Minibinder mutations against a Xylariales NAD(P)-binding domain-containing protein

The target was an NAD(P)-binding domain-containing protein from Xylariales.

Target sequence: MATPIILCGKFEQVGQVVKNTIQPEFEVVHFISSPESGQTTIPLLVKGEAPTNSSDNIGSRNYAVASKAVVVGAMYDDAWVENLAKEVDVPVLRPERLVGNPTGPPDAAAVQAVAKRVKEGLQKLVDEGKLGQAGVFWY

Starting binder sequence: PPPPLSEEDEEDIIRFFMELLMILLRSILEEAARNGNPEDAARRIIRAIERAAKEMPEMREEMREMRREAGRGGRREFFEFFQL

In silico complex, binder last:
């Protein structure tokens, strides 16, 4: 029985890697590709309701169980995350920040490393009994 | 608008695309082996390829923006454009 979660990012191909890596313990039920879509969709999903409109091609769409956490990528800014954390009673997990000049080539192994950090962050919340607890957490 | 990608950037994007796709396809095949469901694996492989092709223009645009910002000395969070 996988824990249902919401994944917020930009690229479905990147999101698909995360989805596959966090299995079987965690199930991505819905992938959100923009902050605007997330603002309207996430409150429904955490209540166990289906989204009204969806372009998601990678989530399982198992909406019968209310989503237990929201995982966001780096494109989701502080204000958006803070507002979301006030609106929902589940944890919002965001990446630790690395600041630098992004001149290096893209690397699929780095995507897999991020996905593993997401899984570890989710598992830590489970182990600490914090799944279903409002707040902002880091992975 | 951002400038066109260099030949090196085009090669980097294609390599990135192929690496992600190969990882995904391997995962699908491993699951099919465990579950004995090759028909489902075939459908998932086709969807994965279609999604990757759809996202390629967006990934190219993201790299163009990243190169423009780096050329201006802008600071950005490293690897974030290719994370979730």
């Amino acid at each position: 029985m996988a824990t249902p979660i919401i994944l917020c990012g930009k690229f479905e191909q990147v999101g698909q890697v995360v989805k596959n890596t966090i299995q079987p313990e965690f199930e991505v039920v819905h992938f959100i590709s923009s902050p605007e879509s997330g603002q309207t969709t996430i409150p429904l999903l955490v209540k166990g309701e289906a989204p009204t409109n969806s372009s998601d091609n990678i989530g399982s769409r198992n909406y019968a169980v209310a989503s237990k956490a929201v995982v966001v990528g780096a494109m989701y800014d502080d204000a958006w995350v803070e507002n979301l954390a006030k609106e929902v009673d589940v944890p919002v997990l965001r990446p630790e920040r690395l600041v630098g000049n992004p001149t290096g080539p893209p690397d699929a192994a780095a995507v897999q490393a991020v996905a593993k950090r997401v899984k570890e962050g989710l598992q830590k919340l489970v182990d600490e009994g914090k799944l279903g607890q409002a707040g902002v957490f880091w992975y | 608008p951002p400038p066109p990608l260099s030949e090196e950037d085009e090669e980097d994007i294609i390599r990135f695309f192929m690496e992600l796709l190969m990882i995904l396809l391997r995962s699908i095949l491993e699951e099919a082996a465990r579950n004995g469901n090759p028909e489902d694996a075939a459908r998932r492989i086709i969807r994965a390829i279609e999604r990757a092709a759809k996202e390629m223009p967006e990934m190219r645009e993201e790299m163009r923006e990243m190169r423009r910002e780096a050329g201006r000395g802008g600071r950005r969070e490293f690897f974030e454009f290719f994370q979730l």

All structures and effects on binding described here were predicted computationally, not measured.

The first variant of the starting binder, which served as the initial reference, was Glu31→Asp + Arg67→Phe + Leu84→Val. Glu31 had no stable contact and Arg67 only grazed target Gly104, while the C-terminal Leu84 packed against target Leu7, Val18 and Gly73 and formed a backbone hydrogen bond with Lys10. Predicted binding was essentially unchanged, and the reference was kept. Asp31 and Phe67 made no lasting contacts. Val84 lost Gly73 and the hydrogen bond but still reached target Leu7 and Val18, suggesting that a smaller aliphatic residue could serve this hydrophobic site.

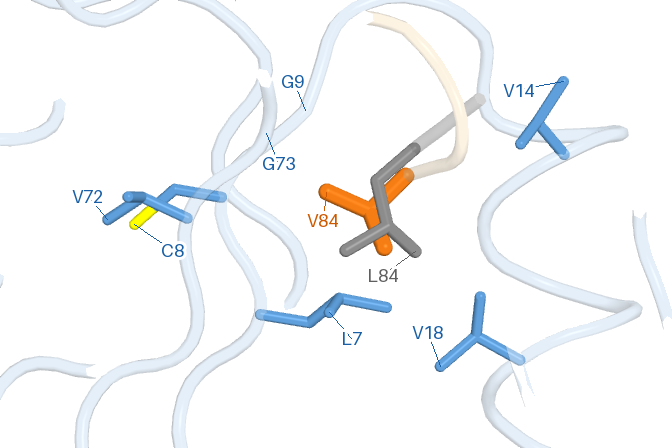
Leu84→Val near target Leu7, Val18 and Gly73, with the old side chain in gray, the new one in orange and target residues in blue. Here and below, any dashes link polar atoms that lie close in one sampled model; the text follows the consensus of the predictions, so the two can differ.

Glu55→Val changed a residue in the binder's second helix that lay against target Phe11 and hydrogen-bonded to the backbone of Glu12. The modelled interface improved, and this variant became the reference. Val55 itself only brushed target Glu12 and Gln13, but the pose shifted: binder Phe16 gained target Val14 and Pro105, and binder Ile13 gained Pro105, although some other contacts were lost. Removing a negative charge beside the target's Glu12 may have allowed the better seating.

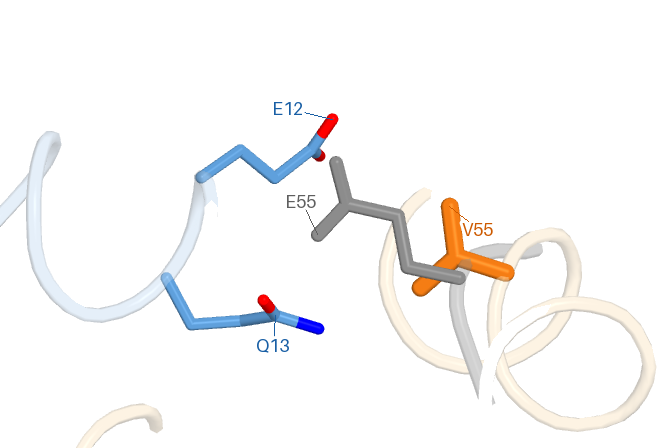
Glu55→Val beside target Glu12 and Gln13, with the old binder laid onto the new pose.

Arg76→Lys altered a binder loop residue that hydrogen-bonded to the backbone of target Gly100 and rested on Pro102. The calculation had no real preference, so the mutation was not kept. Lys76 packed against target Asn101 and Pro102 without the hydrogen bond, which was apparently dispensable.

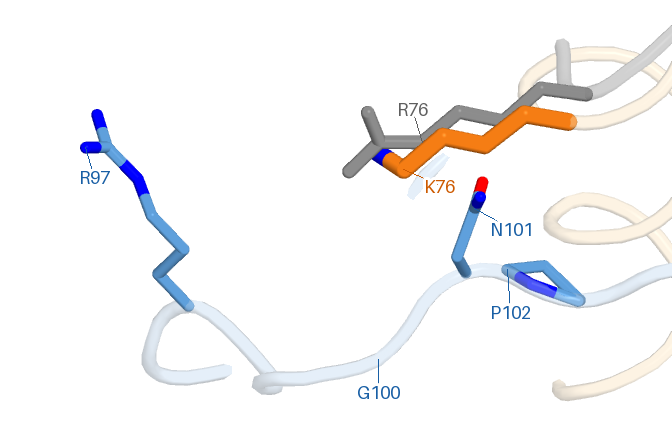
Arg76→Lys with target Arg97, Gly100, Asn101 and Pro102.

Next came Phe16→His + Phe17→Val + Arg75→Glu. In the binder's first helix, Phe16 sat among target Val14, Pro105, Pro106, Asp107 and Val111, and Phe17 touched Phe11 and Gln13. Binder Arg75 hydrogen-bonded to the backbone of target Thr103. This variant was predicted to bind far worse. In a shifted pose, His16 kept the prolines and hydrogen-bonded to the Pro106 backbone but lost both valines. Val17 hardly reached the target, and Glu75 had no stable partner. A polar ring probably suited the greasy site at position 16 poorly, though all three mutations could have contributed.

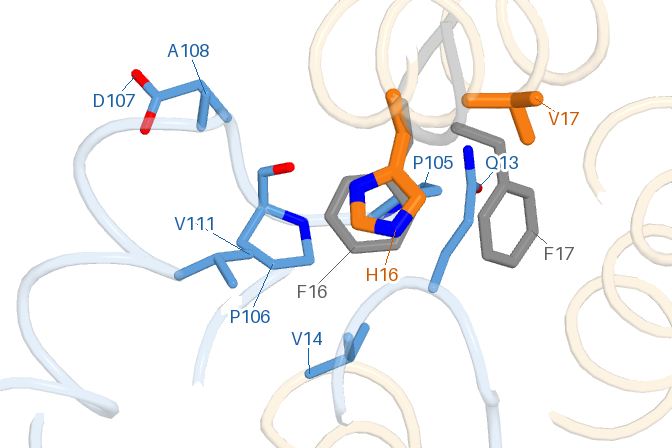
Phe16→His and Phe17→Val with target Gln13, Val14, Pro105, Pro106 and Val111.

Phe16→Asp + Leu24→Phe + Phe79→Trp changed the same phenylalanine, along with Leu24, which touched target Gln16, and Phe79, which lay along the target loop from Pro102 to Pro105. Predicted affinity decreased. The pose moved, and Asp16 retained only target Pro106 and Asp107, the latter a like charge. Phe24 spread over target Glu12, Gln13, Gln16 and Ile58, while Trp79 sat on Pro105 and Pro106. Lost hydrophobic packing at position 16 was again a plausible cause, but it was not isolated.

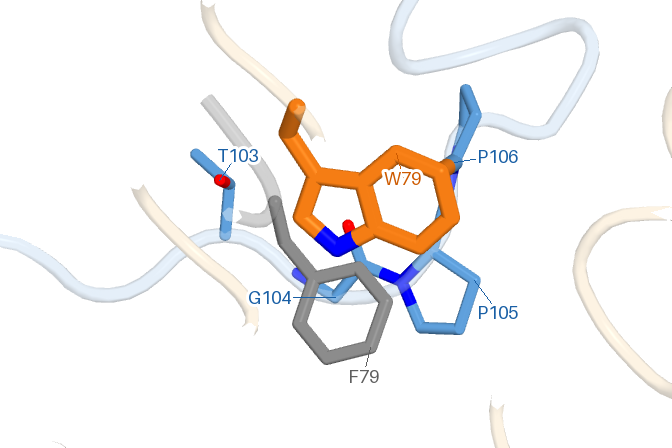
Phe79→Trp beside target Thr103 to Pro106, with the old binder laid onto the new pose.

In Arg51→Gln + Glu62→Val + Leu84→Gln, the first two binder residues had formed salt bridges with target Glu12 and Lys10, respectively. Leu84 had packed against target Leu7, Val14, Val18 and Gly73. The modelled interface deteriorated sharply. Gln51 made a backbone hydrogen bond with target Gln13, Val62 leaned on Phe11, and Gln84 only skimmed the residues lining its site. Losing the charge pairs and placing an amide among aliphatic side chains were both likely costs.

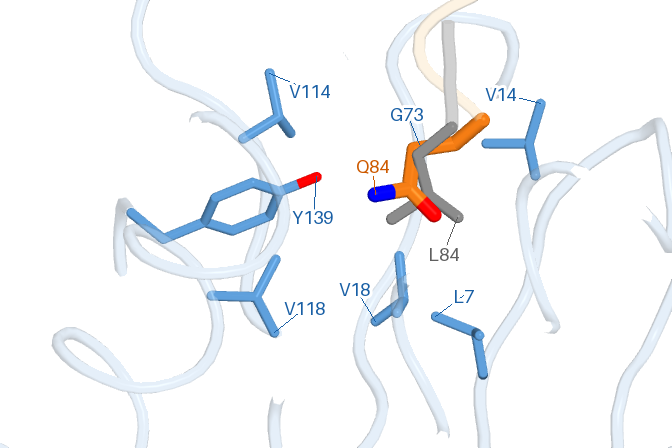
Leu84→Gln among target Leu7, Val14, Val18, Gly73 and Val114.

The variant Leu20→Ala + Leu24→Phe + Arg75→Ala replaced a first-helix leucine that packed against target Gln13, Val14, Ala108 and Val111, together with the residues touching target Gln16 and Thr103. It was strongly disfavored by the calculation. Ala20 reached only Gln13, Ala75 had no steady contact, and in the shifted pose binder Phe16 lost target Val14, Pro105 and Pro106. Phe24 again spread onto target Glu12, Gln13 and Ile58, which evidently did not compensate for the losses.

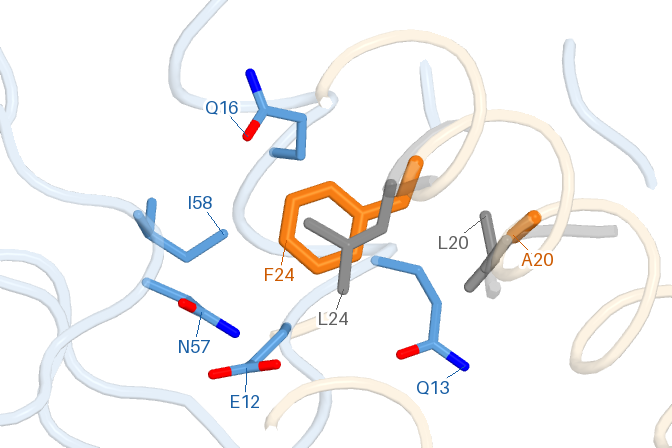
Leu24→Phe and Leu20→Ala with target Glu12, Gln13, Gln16 and Ile58, the old binder laid onto the new pose.

Leu20→Gly on its own removed the side chain that spanned target Val14 and Val111. Predicted binding was weaker. Gly20 made only glancing contact with target Gln13, while binder Phe16 lost target Val14 and Pro105 and binder Ile23 lost Ala108. The leucine therefore seemed to support its neighbors' packing as well as its own. Glycine may also have loosened the helix.

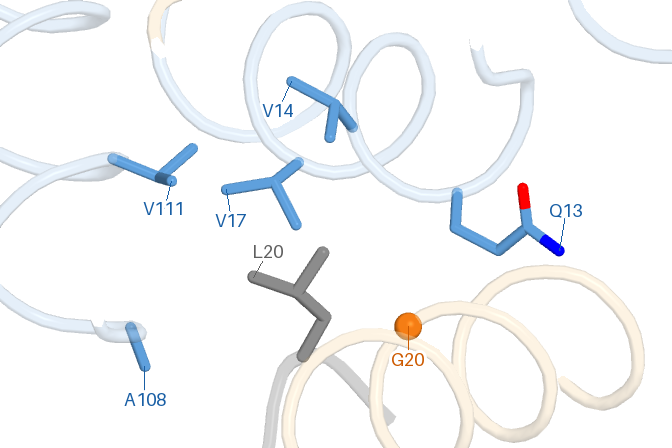
Leu20→Gly with target Gln13, Val14, Ala108 and Val111.

Ile13→Val shortened a first-helix residue that rested on target Pro105. Predicted affinity stayed about level, and the reference stood. Val13 had no consistent contact, so this touch on the proline probably mattered little.

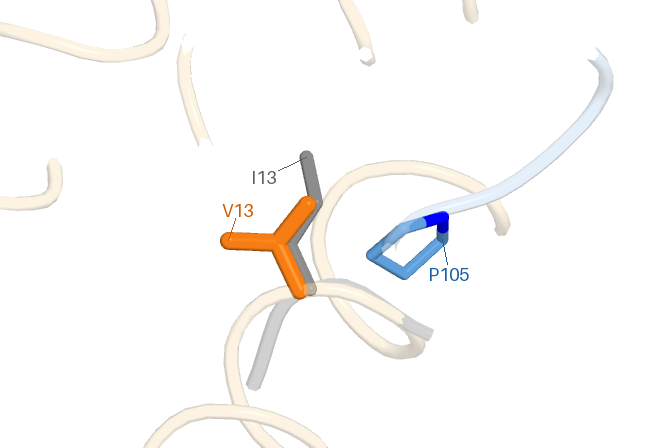
Ile13→Val near target Pro105.

Phe79→Arg replaced the third-helix ring lying along target Pro102 to Pro105. The modelled interface was about as good as before, and the mutation was not adopted. Arg79 packed against target Asn101 and Pro102 and hydrogen-bonded to the Asn101 backbone, while binder Gln83 gained a hydrogen bond to the backbone of target Val99. Polar contacts with this loop could apparently substitute for aromatic packing.

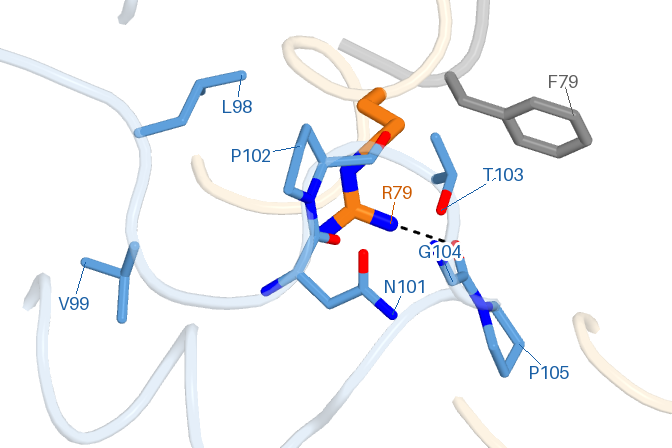
Phe79→Arg along the target loop from Leu98 to Pro105.

With Leu20→Trp, a large ring took the place of the leucine between target Gln13, Val14, Ala108 and Val111. Predicted affinity fell steeply. Trp20 still touched Gln13, Val14 and Val111, and also packed on Pro106 and hydrogen-bonded to its backbone. However, binder Phe16 lost target Val14 and Asp107. The indole was probably too bulky to share the site with Phe16.

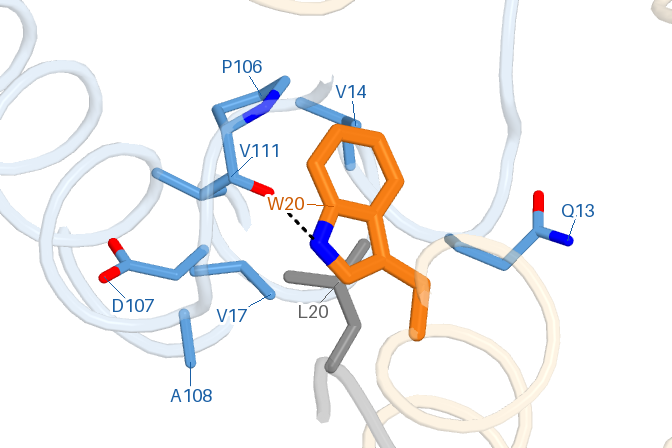
Leu20→Trp with target Gln13, Val14, Pro106 and Val111.

Leu20→Ala, this time alone, trimmed that same leucine to a methyl group. The variant was predicted to bind worse. The pose shifted, Ala20 touched only target Gln13, and binder Ile23 lost target Ala108 and Gln112. Since alanine favors helices, missing hydrophobic bulk explained the alanine and glycine results better than flexibility did. The decline was smaller than in the earlier triple variant, suggesting that Leu24→Phe, Arg75→Ala or both had added to that loss.

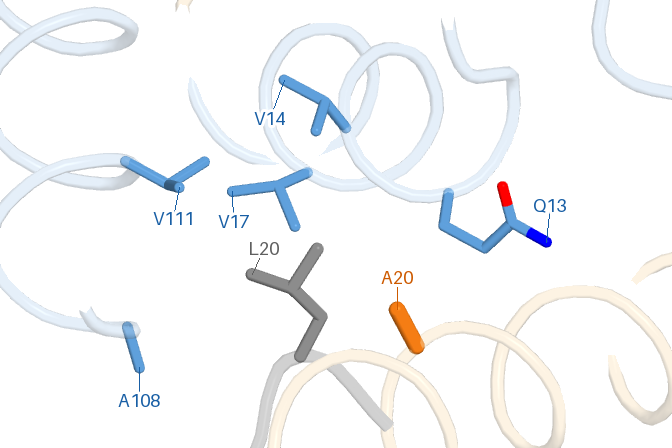
Leu20→Ala with target Gln13, Val14, Ala108 and Val111.

Leu20→Lys put a charged side chain where the leucine had met target Val14, Ala108 and Val111. Predicted binding was much weaker. The model could not place the binder reliably, so no new contacts could be assigned. Burying a charge against these nonpolar residues was the likely problem.

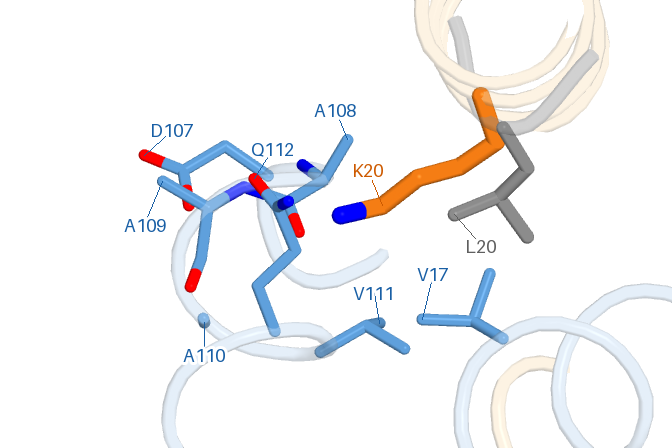
Leu20→Lys near target Val17, Ala108 and Val111, with the variant laid onto the earlier design's pose.

Glu19→Asp shortened a first-helix residue that just reached target Ala108. The calculation neither favored nor disfavored it, and it was not carried forward. Asp19 made the same faint contact, as expected for a position at the rim.

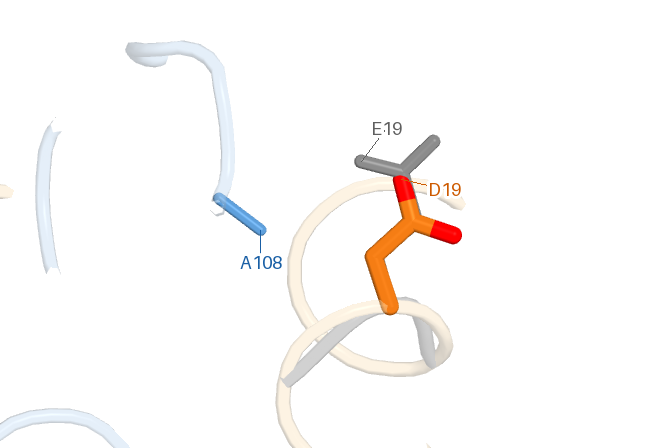
Glu19→Asp near target Ala108.

Asp12→Gly removed a binder side chain that lay against target Pro105. There was no appreciable change in predicted affinity, and the reference remained. Gly12 scarcely touched the proline, suggesting that the aspartate had contributed little.

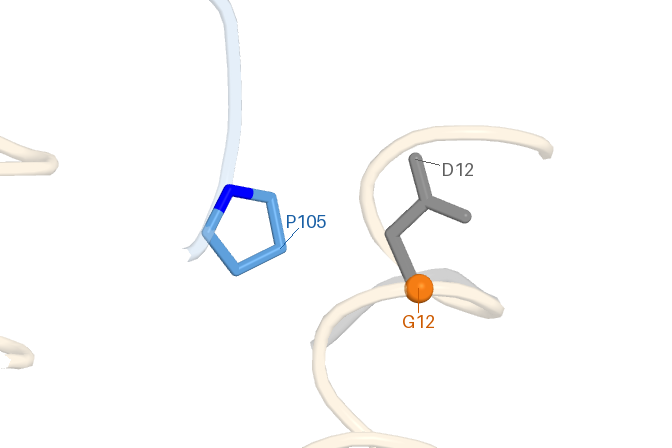
Asp12→Gly near target Pro105.

Ala70→Ser changed a second-helix residue with no stable target contact. Predicted binding held steady, and the mutation was set aside. Ser70 was likewise away from the target, leaving its hydroxyl no partner there.

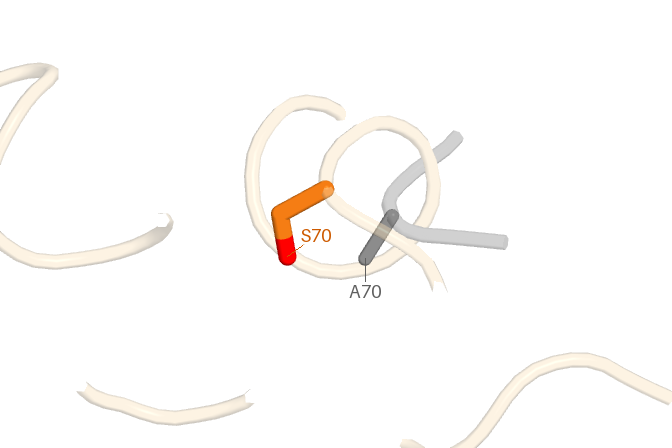
Ala70→Ser, with no target residue close enough to be drawn.

Arg51→Glu + Val55→Leu + Leu84→Met involved three binder contacts. Arg51 paired with target Glu12 and touched Asn57, Val55 brushed Glu12 and Gln13, and Leu84 sat against Leu7, Val14, Val18 and Gly73. The modelled interface deteriorated. Glu51 lost all steady contact and Leu55 grazed target Gln13, while Met84 kept the aliphatic partners but lost Gly73 and a backbone hydrogen bond to Ala74. Charge reversal opposite target Glu12 was a likely cause, consistent with the variant containing Gln51, though neither tested position 51 alone.

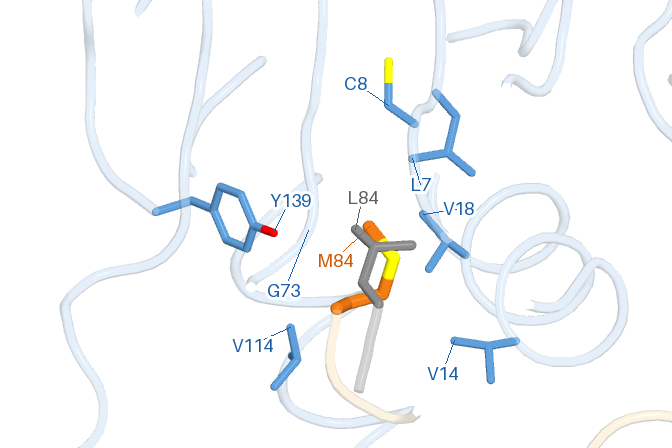
Leu84→Met among target Leu7, Val14, Val18 and Gly73.

In Phe17→Trp + Arg47→Tyr + Phe79→Ser, binder Phe17 had touched target Phe11 and Gln13, Arg47 had no stable contact, and Phe79 had covered target Pro102 to Pro105. Predicted affinity increased greatly, and the variant became the reference. Trp17 made no steady target contact, and Tyr47 only grazed target Asn57. Ser79 packed against target Leu98 and Pro102 and hydrogen-bonded to the Pro102 backbone, including through its own main chain. Binder Leu24 also gained target Gln13 and Val17. The small serine may have let the backbones approach closely, but the gain could not be assigned to any one mutation.

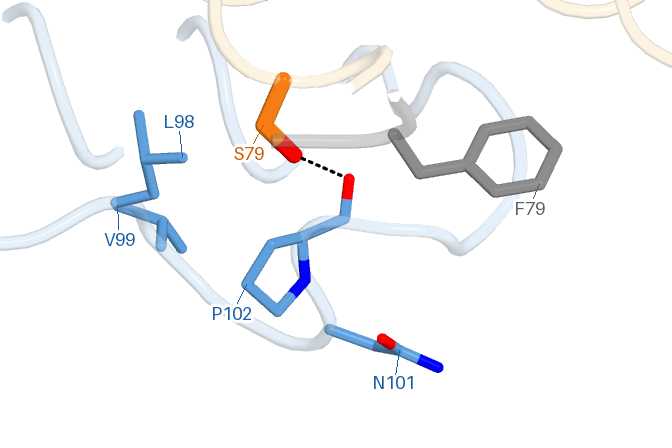
Phe79→Ser with target Leu98, Val99, Asn101 and Pro102, the old binder laid onto the new pose.

That variant was the best design overall, carrying Phe17→Trp + Arg47→Tyr + Glu55→Val + Phe79→Ser. Its interface was confidently modelled, and it was predicted to bind far better than the starting design.

Final binder sequence: PPPPLSEEDEEDIIRFWMELLMILLRSILEEAARNGNPEDAARRIIYAIERAAKVMPEMREEMREMRREAGRGGRREFSEFFQL

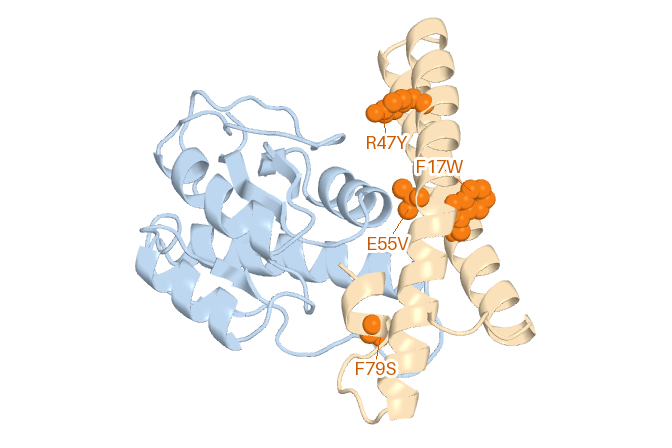
The final complex, with the target in pale blue, the binder in pale orange and side chains that differ from the start as orange spheres.

The predictions favored a binder that covered the target's hydrophobic surface around Pro106, Ala108 and Val111 with Phe16 and Leu20. The evidence was clearest at binder position 20, where smaller, bulkier and charged replacements for leucine were all disfavored. Combined mutations further suggested keeping a nonpolar ring at 16, leucine at 24 and an aliphatic residue at 84, facing target Leu7 and Val14. Near target Phe11 and Glu12, the calculation preferred valine to glutamate at binder position 55, and the Arg51 salt bridge appeared worth keeping. Position 79 did not need a ring, and the best design had a serine there, hydrogen-bonded to the backbone of target Pro102, alongside Trp17 and Tyr47. Binder positions 12, 13, 19, 70 and 76 tolerated the changes tried. The main things to avoid, according to the predictions, were polar or charged side chains in the hydrophobic sites, a cavity or excess bulk at position 20, and acidic residues facing the target's Glu12.